# Substitutions in a minibinder against an NmrA family regulator

The target is an NmrA family transcriptional regulator from Pseudomonadota. The site considered here combines a β-strand with neighboring helices and loops.

Target sequence: MLEAMGFGATILRPTYFIDNEAMVKDVVLEHGVYPMPIGSKGVAMVSTRDIAEVAAIQLIRRDTAPTKLPIETINVIGPDTLTGDSAAAIWADVLDRPVVYGGGDPAGFEQNMATFLPRWTAYEMRLMAERYVSDGMIPETGDIERLTAMLGRPLHSYREFVAELVSN

Starting 76-residue minibinder: SEFILGAEPIIVDADDDEEFEKVVEAVKEALEEVEIEESDDVTIERVEEGGGTVEEVAIIIRIENPGPILSRTAVR

Predicted complex (target, then binder):
């Protein structure tokens, strides 16, 4: 009823951005450690390119629809449910050298980040890391299939991102 | 008068200002690659949900003043 009376939108709910992972490159290269304390439950990291293309597709769809569409929500997630160990393994494979997971210690992560970043920023990063360790961020059934059907292509993978990041 | 005329928005949830900026840059690039690239009337607005213990940032994307091919009755 309310939707039919004049409210429509597509709501995109993204997960952890793969693009944030650019910040760990120097630590991985210098120390052989993947430092993000994402834990072991899994995080379905998503590329901002996929978020943006889904947004553009939905914008065009709503702009060209002959009638008003209902409110729709789309989880925009990535194709890999990454743990600290599996992320480290991807770095190791791409670099062809050892990389280990640094462990799931959000408080220790905050302390390390505070040496490079404002204390407020390091605190925020700790809070996000605590959510990943405790709850994970895994896809719901059908999320990947819906996104790949919409895009007409596979989602951008973590390995693809790491390979591109290292080769620039 | 309170009815929304024209294009319906796309709302993207973001957790903070840094994520907002990354999404905005990516959206601008994606729009250049798709059929909307000729339109200068796309707006991207930052909206914060106030109150509570955790604030959320939303990005609202819409077409304002759509081209003549798009059948719209409202103009801003």
């Amino acid at each position: 009823m309310l939707e039919a009376m004049g409210f429509g939108a597509t709501i995109l709910r993204p997960t952890y951005f793969i693009d944030n992972e650019a910040m760990v490159k120097d630590v991985v290269l210098e120390h052989g450690v993947y430092p993000m304390p994402i834990g072991s439950k899994g995080v379905a990291m998503v590329s901002t390119r996929d978020i943006a293309e889904v947004a553009a597709i939905q914008l065009i769809r709503r702009d060209t629809a002959p009638t008003k569409l209902p409110i729709e929500t789309i989880n925009v997630i990535g194709p890999d449910t990454l743990t600290g160990d599996s992320a480290a393994a991807i770095w190791a494979d791409v670099l062809d050298r050892p990389v280990v997971y640094g462990g799931g210690d959000p408080a220790g992560f905050e302390q390390n980040m505070a040496t490079f970043l404002p204390r407020w920023t390091a605190y925020e990063m700790r809070l996000m890391a605590e959510r990943y360790v405790s709850d994970g961020m895994i896809p719901e059934t059908g999320d990947i299939e819906r996104l790949t059907a919409m895009l007409g292509r596979p989602l951008h993978s973590y390995r693809e991102f790491v390979a591109e990041l290292v080769s620039n | 008068s309170e009815f929304i005329l024209g294009a319906e928005p796309i709302i993207v949830d973001a957790d903070d200002d840094e994520e907002f900026e990354k999404v905005v840059e990516a959206v601008k690039e994606a729009l250049e690659e798709v059929e909307i690239e000729e339109s200068d009337d796309v707006t991207i607005e930052r909206v914060e949900e106030g109150g509570g213990t955790v604030e959320e940032v939303a990005i609202i994307i819409r077409i304002e003043n759509p081209g003549p091919i798009l059948s719209r009755t409202a103009v801003r």

All structures and binding effects below were computed, and none was checked by experiment. In each round, a script made substitutions in the best design so far, and only improvements were carried forward.

## Round 1: glutamate 8 to phenylalanine, isoleucine 10 to tyrosine, aspartate 13 to tyrosine

Three aromatics entered the binder's first strand and the preceding loop. The starting design had no reliable placement, so its contacts were unknown. The variant was inferior by the score. It also lacked a reliable placement, leaving the decline unexplained.

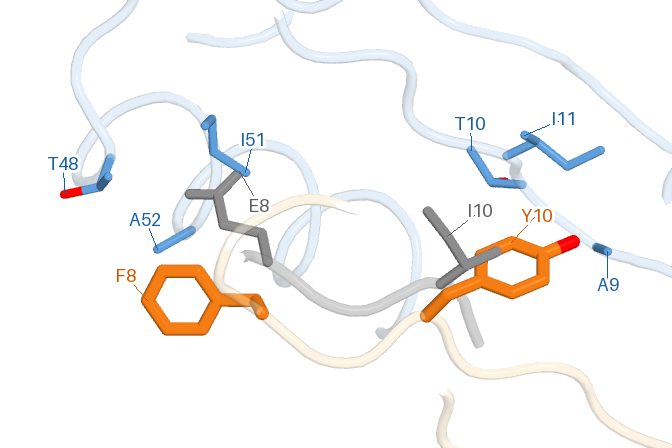
Isoleucine 10 to tyrosine and glutamate 8 to phenylalanine, with old side chains gray, new ones orange, and target residues including Thr10 and Ile51 blue. Throughout, dashed lines are the polar contacts of just the one model drawn; the text goes by what most predictions agree on, which may be fewer bonds.

## Round 2: aspartate 13 to glutamate, isoleucine 69 to valine

Neither binder residue, in the first strand and third helix respectively, had assignable contacts. By the model, this pair made binding more likely, and it was kept. Glu13 hydrogen-bonded backbone to backbone with target Leu12, lay against Ile11 and formed a salt bridge with Arg13. Its extra methylene may have helped it reach the arginine, though binder Val69, despite lacking steady contacts, may have contributed.

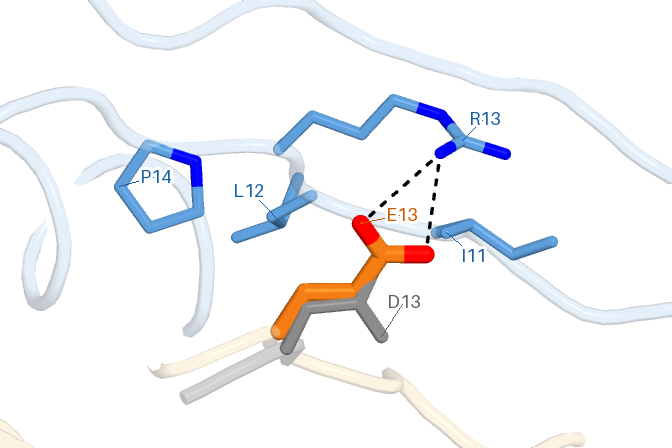
Aspartate 13 to glutamate, with target Ile11 through Pro14.

## Round 3: leucine 70 to lysine

Leu70, in the binder's third helix, had no lasting target contact. The score was essentially unchanged, so leucine stayed. Lysine found no partner either, which may explain the tie, although some packing appeared elsewhere.

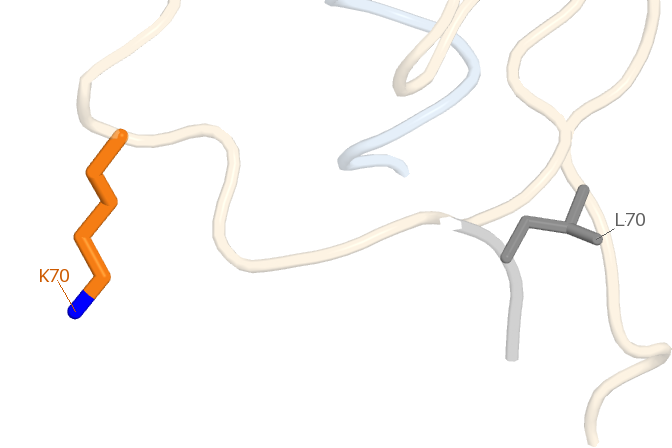
Leucine 70 to lysine, with no target residue nearby.

## Round 4: glutamate 13 to aspartate, threonine 53 to serine

Binder Glu13 engaged target Ile11, Leu12 and Arg13, while the binder's loop residue Thr53 lay off the interface. The result was far inferior by the score. No dependable placement remained, plausibly because the shorter acid reached Arg13 poorly, although serine's effect was not separated.

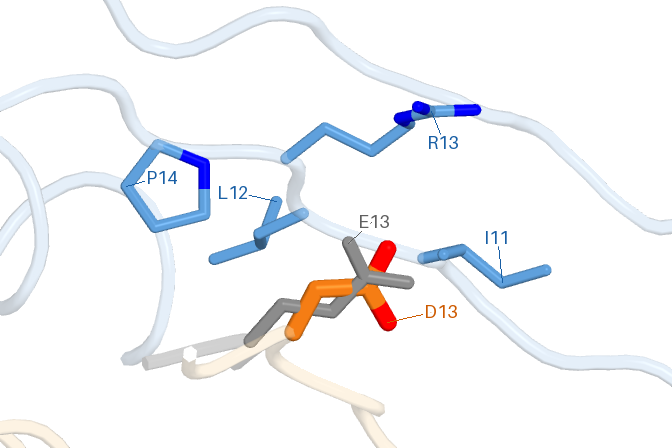
Glutamate 13 to aspartate, beside target Leu12 and Arg13.

## Round 5: glutamate 13 to aspartate, isoleucine 63 to aspartate

The same shortening accompanied replacement of third-strand Ile63, which rested on target Leu59 and Asp63. The model judged binding less likely. The binder sat differently, with its Asp13 near the like-charged target Glu124 and its new Asp63 contacting target Gly8 and Arg62. The salt bridge to Arg62 apparently could not compensate.

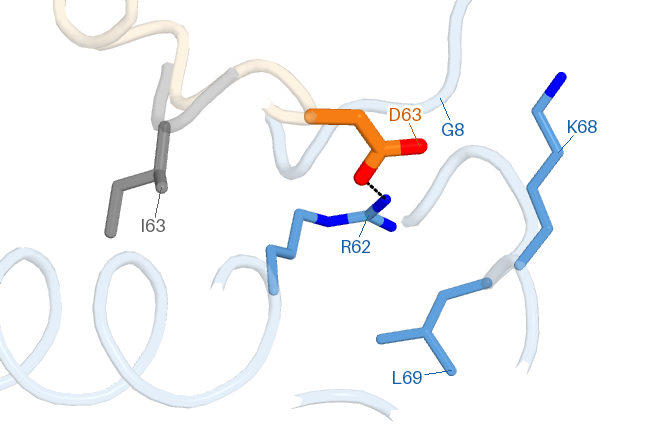
Isoleucine 63 to aspartate, with target Gly8 and Arg62.

## Round 6: isoleucine 63 to proline

This time binder Ile63, against target Leu59 and Asp63, was replaced alone. Proline proved superior by the score and was retained. It made no steady contact, but the binder shifted. Since proline restricts the backbone, the benefit may have been conformational.

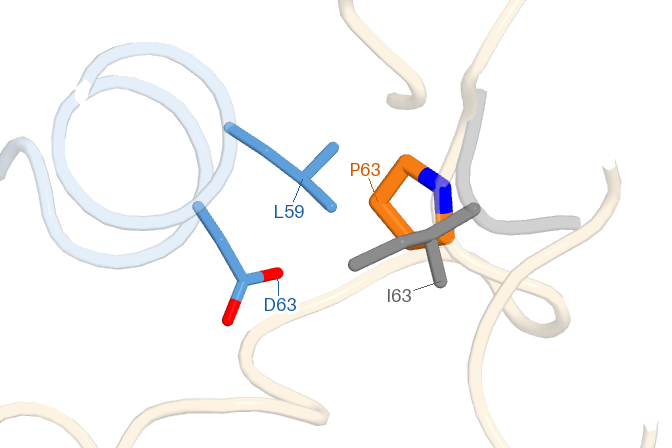
Isoleucine 63 to proline, with target Leu59 and Asp63.

## Round 7: proline 9 to glutamate, valine 54 to methionine

Of these binder loop residues, Pro9 touched target Ala9 and bonded to Thr10's backbone, while Val54 had no steady partner. By the score, the pair was inferior. Glu9 kept the Thr10 bond, added one to target Gly8 and touched Phe7; Met54 stayed unengaged. Losing proline's rigidity may have outweighed the added hydrogen bonding.

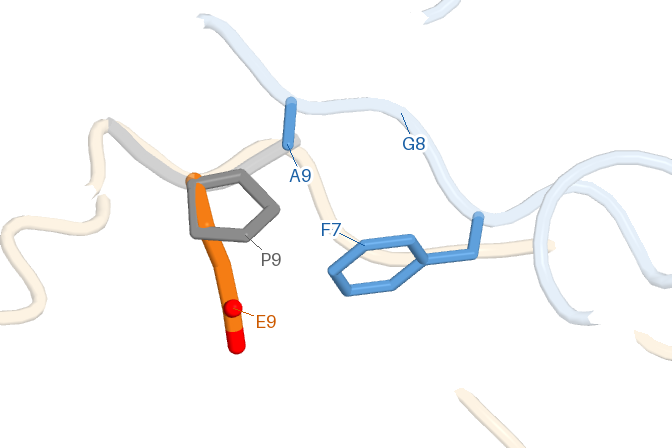
Proline 9 to glutamate, with target Phe7, Gly8 and Ala9.

## Round 8: isoleucine 11 to valine, valine 23 to glutamate

The binder's first-strand Ile11 paired with the backbone of target Thr10 and Leu12, and its second-helix Val23 met target Phe17. Binding became much less likely, by the model, with no trustworthy placement. Putting a charge against an aromatic ring was a plausible cause, as was trimming the strand's side chain.

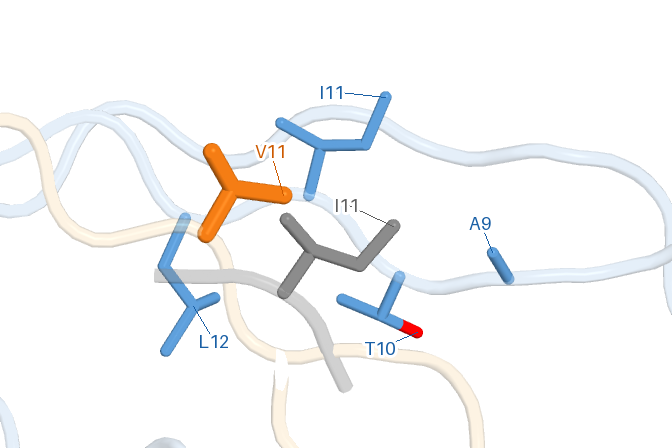
Isoleucine 11 to valine, overlaid on the earlier placement beside target Ala9 through Leu12.

## Round 9: alanine 14 to valine, glutamate 64 to lysine

Neither the binder's strand residue Ala14 nor its loop residue Glu64 consistently met the target. This variant was superior by the score and became the best design so far. The binder shifted, Val14 grazed target Phe17, and Lys64 remained unengaged. Such sparse contacts did not explain the gain.

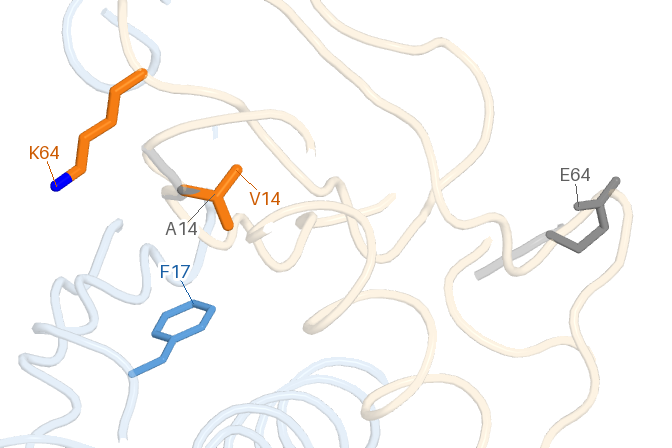
Alanine 14 to valine and glutamate 64 to lysine, with target Phe17.

## Round 10: glutamate 8 to tyrosine, glutamate 13 to lysine

Binder Glu8 formed a salt bridge with target Arg62, touched Gly8 and Lys68, and bonded to Leu69's backbone. Glu13 at this stage contacted only target Ile11 and Leu12. Replacing both made binding less likely in the model. Lys13 preserved those strand contacts, but Tyr8 merely leaned on target Arg62 and Asp63, suggesting that its lost polar interactions mattered. A shift also brought binder Asp16 near target Glu124.

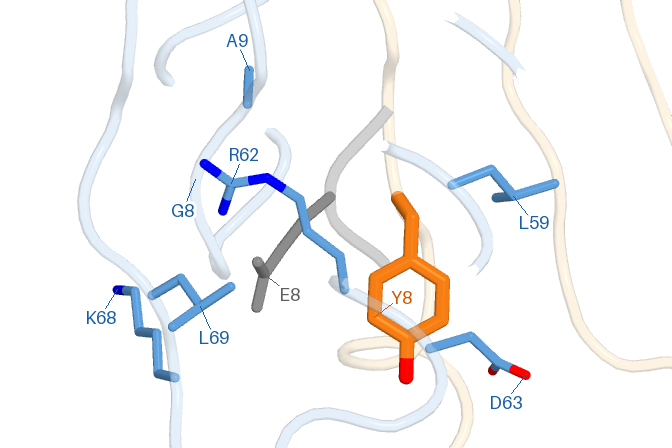
Glutamate 8 to tyrosine, with target Arg62, Asp63 and Lys68.

## Round 11: isoleucine 11 to tyrosine, valine 14 to tryptophan, valine 69 to isoleucine

Besides pairing backbones, binder Ile11 touched target Leu2 and Ile11. Val14 brushed target Phe17, and Val69 had no regular partner. The score rated this combination far inferior. The binder could no longer be placed confidently, perhaps because bulky aromatics disrupted strand pairing.

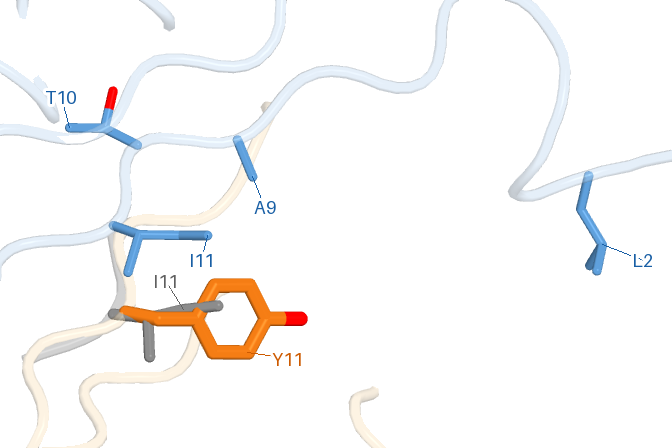
Isoleucine 11 to tyrosine, with target Leu2 and Ile11.

## Round 12: proline 68 to alanine, threonine 73 to leucine

Both residues sat in the binder's third helix without stable target contacts. The model found the variant more likely to bind, and both substitutions were adopted. Leu73 packed against target Ile60, while the backbones of Gly67 and Ala68 bonded to target Asp63. Alanine has the amide hydrogen that proline lacks, and leucine adds nonpolar surface, so either could have helped.

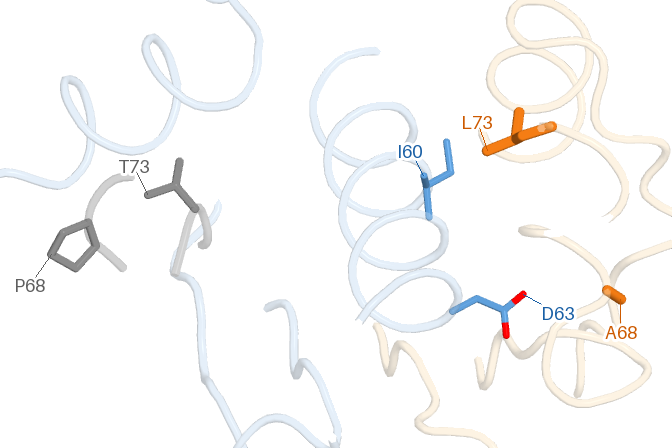
Threonine 73 to leucine and proline 68 to alanine, with target Ile60 and Asp63.

## Round 13: arginine 62 to glycine

Arg62, in the binder's third strand, only skimmed target Leu59. Glycine was inferior by the score. That light contact persisted, but binder Pro63 lost its packing and Gly67 its bond to target Asp63. Glycine's flexibility may have loosened this segment.

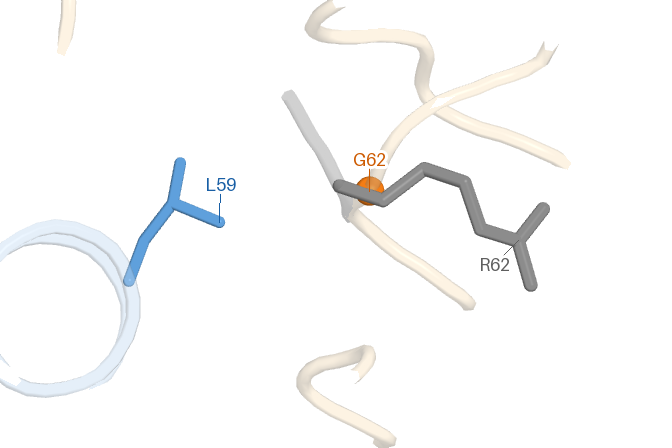
Arginine 62 to glycine, with target Leu59.

## Round 14: valine 14 to isoleucine, alanine 26 to leucine

Binder Val14 just reached target Phe17, and second-helix Ala26 sat against target Thr48. By the model, binding was far less likely. Leu26 still met Thr48, but Ile14 lost contact, and binder Lys22 and Leu73 released target Asn20 and Ile60 respectively. Added bulk may have upset a close fit.

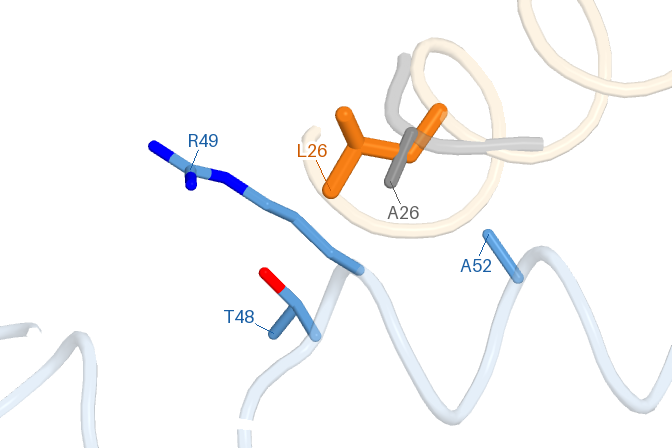
Alanine 26 to leucine, with target Thr48, Arg49 and Ala52.

## Round 15: alanine 30 to methionine, glycine 67 to arginine

The binder's second-helix Ala30 touched target Ala52, and its loop residue Gly67 bonded to target Asp63. The variant came out inferior by the score. Met30 additionally reached target Glu53, and Arg67 reached Thr64, but packing against target Ala56, Leu59 and Ile60 diminished. The longer side chains possibly displaced the binder from that nonpolar patch.

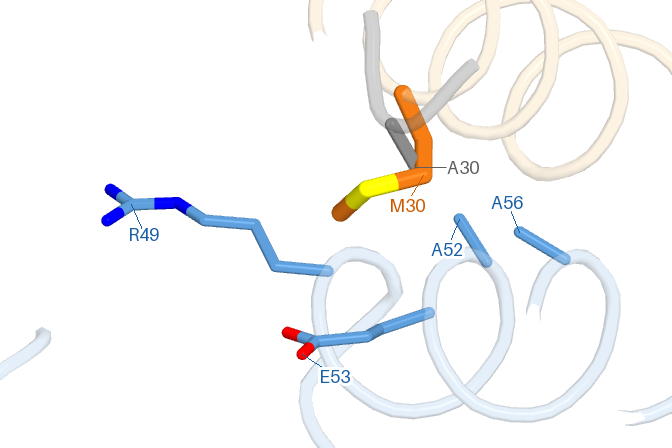
Alanine 30 to methionine, with target Ala52 and Glu53.

## Round 16: glutamate 8 to aspartate, alanine 68 to isoleucine

Binder Glu8 paired with target Arg62, and Ala68 bonded to target Asp63. Predicted binding was about as likely as before, and neither substitution was kept. Asp8 retained the salt bridge and Ile68 the backbone bond, suggesting that these mattered more than exact side-chain shape.

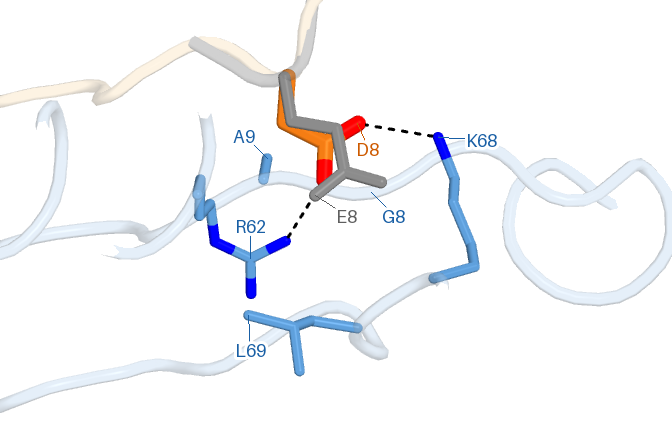
Glutamate 8 to aspartate, with target Gly8 and Arg62.

## Round 17: threonine 43 to valine, valine 54 to leucine, leucine 70 to lysine

The binder's second-strand Thr43 lay off the interface, and Val54 grazed target Trp120. Leu70 by now touched target Thr64 and bonded through its backbone to Asp63. The trio was superior by the score and was kept. Leu54 packed against target Glu124, Lys70 preserved leucine's contacts, and Val43 made none. The new packing or valine's preference for strands might account for the gain.

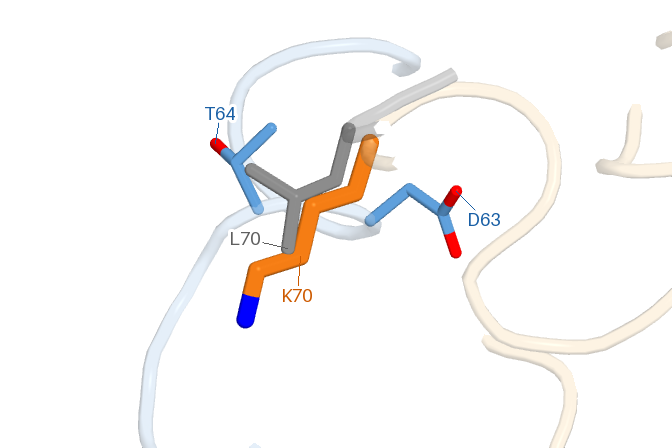
Leucine 70 to lysine, with target Asp63 and Thr64.

## What this target wants from a binder

The best design overall came from round 17 and also carried the substitutions of rounds 2, 6, 9 and 12. By the score, it was far superior to the start, with a confidently predicted interface.

Final sequence: SEFILGAEPIIVEVDDDEEFEKVVEAVKEALEEVEIEESDDVVIERVEEGGGTLEEVAIIIRPKNPGAVKSRLAVR

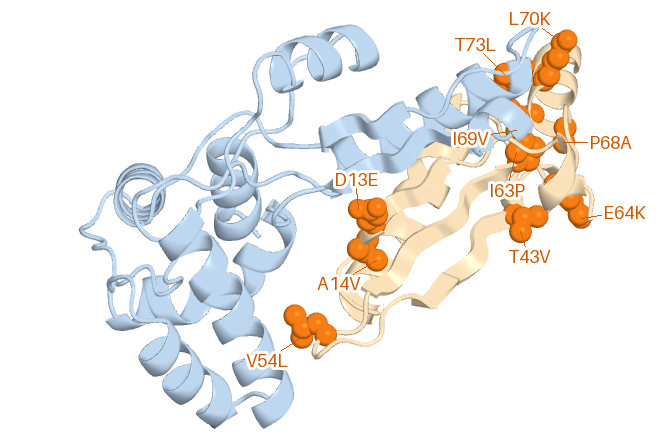
The final complex, with the target pale blue, the binder pale orange and substituted side chains as orange spheres.

The predictions favor a binder strand that pairs with target Thr10 and Leu12 through Pro9, Ile11 and Glu13. Acids flank it: glutamate or aspartate at position 8 for target Arg62, and glutamate at 13 for Arg13.

They also favor compact nonpolar residues at binder positions 23, 26 and 30, facing target Phe17, Thr48 and Ala52. Binder Pro63, Val69 and Leu73 cover target Leu59 and Ile60, while the backbone of positions 67 to 70 bonds to target Asp63.

The model disfavored glycine at binder position 62. It also disfavored variants with aromatics in the first strand, aspartate at 13, glutamate at 23 or bulk at 26 and 30, although those substitutions were only tested alongside others.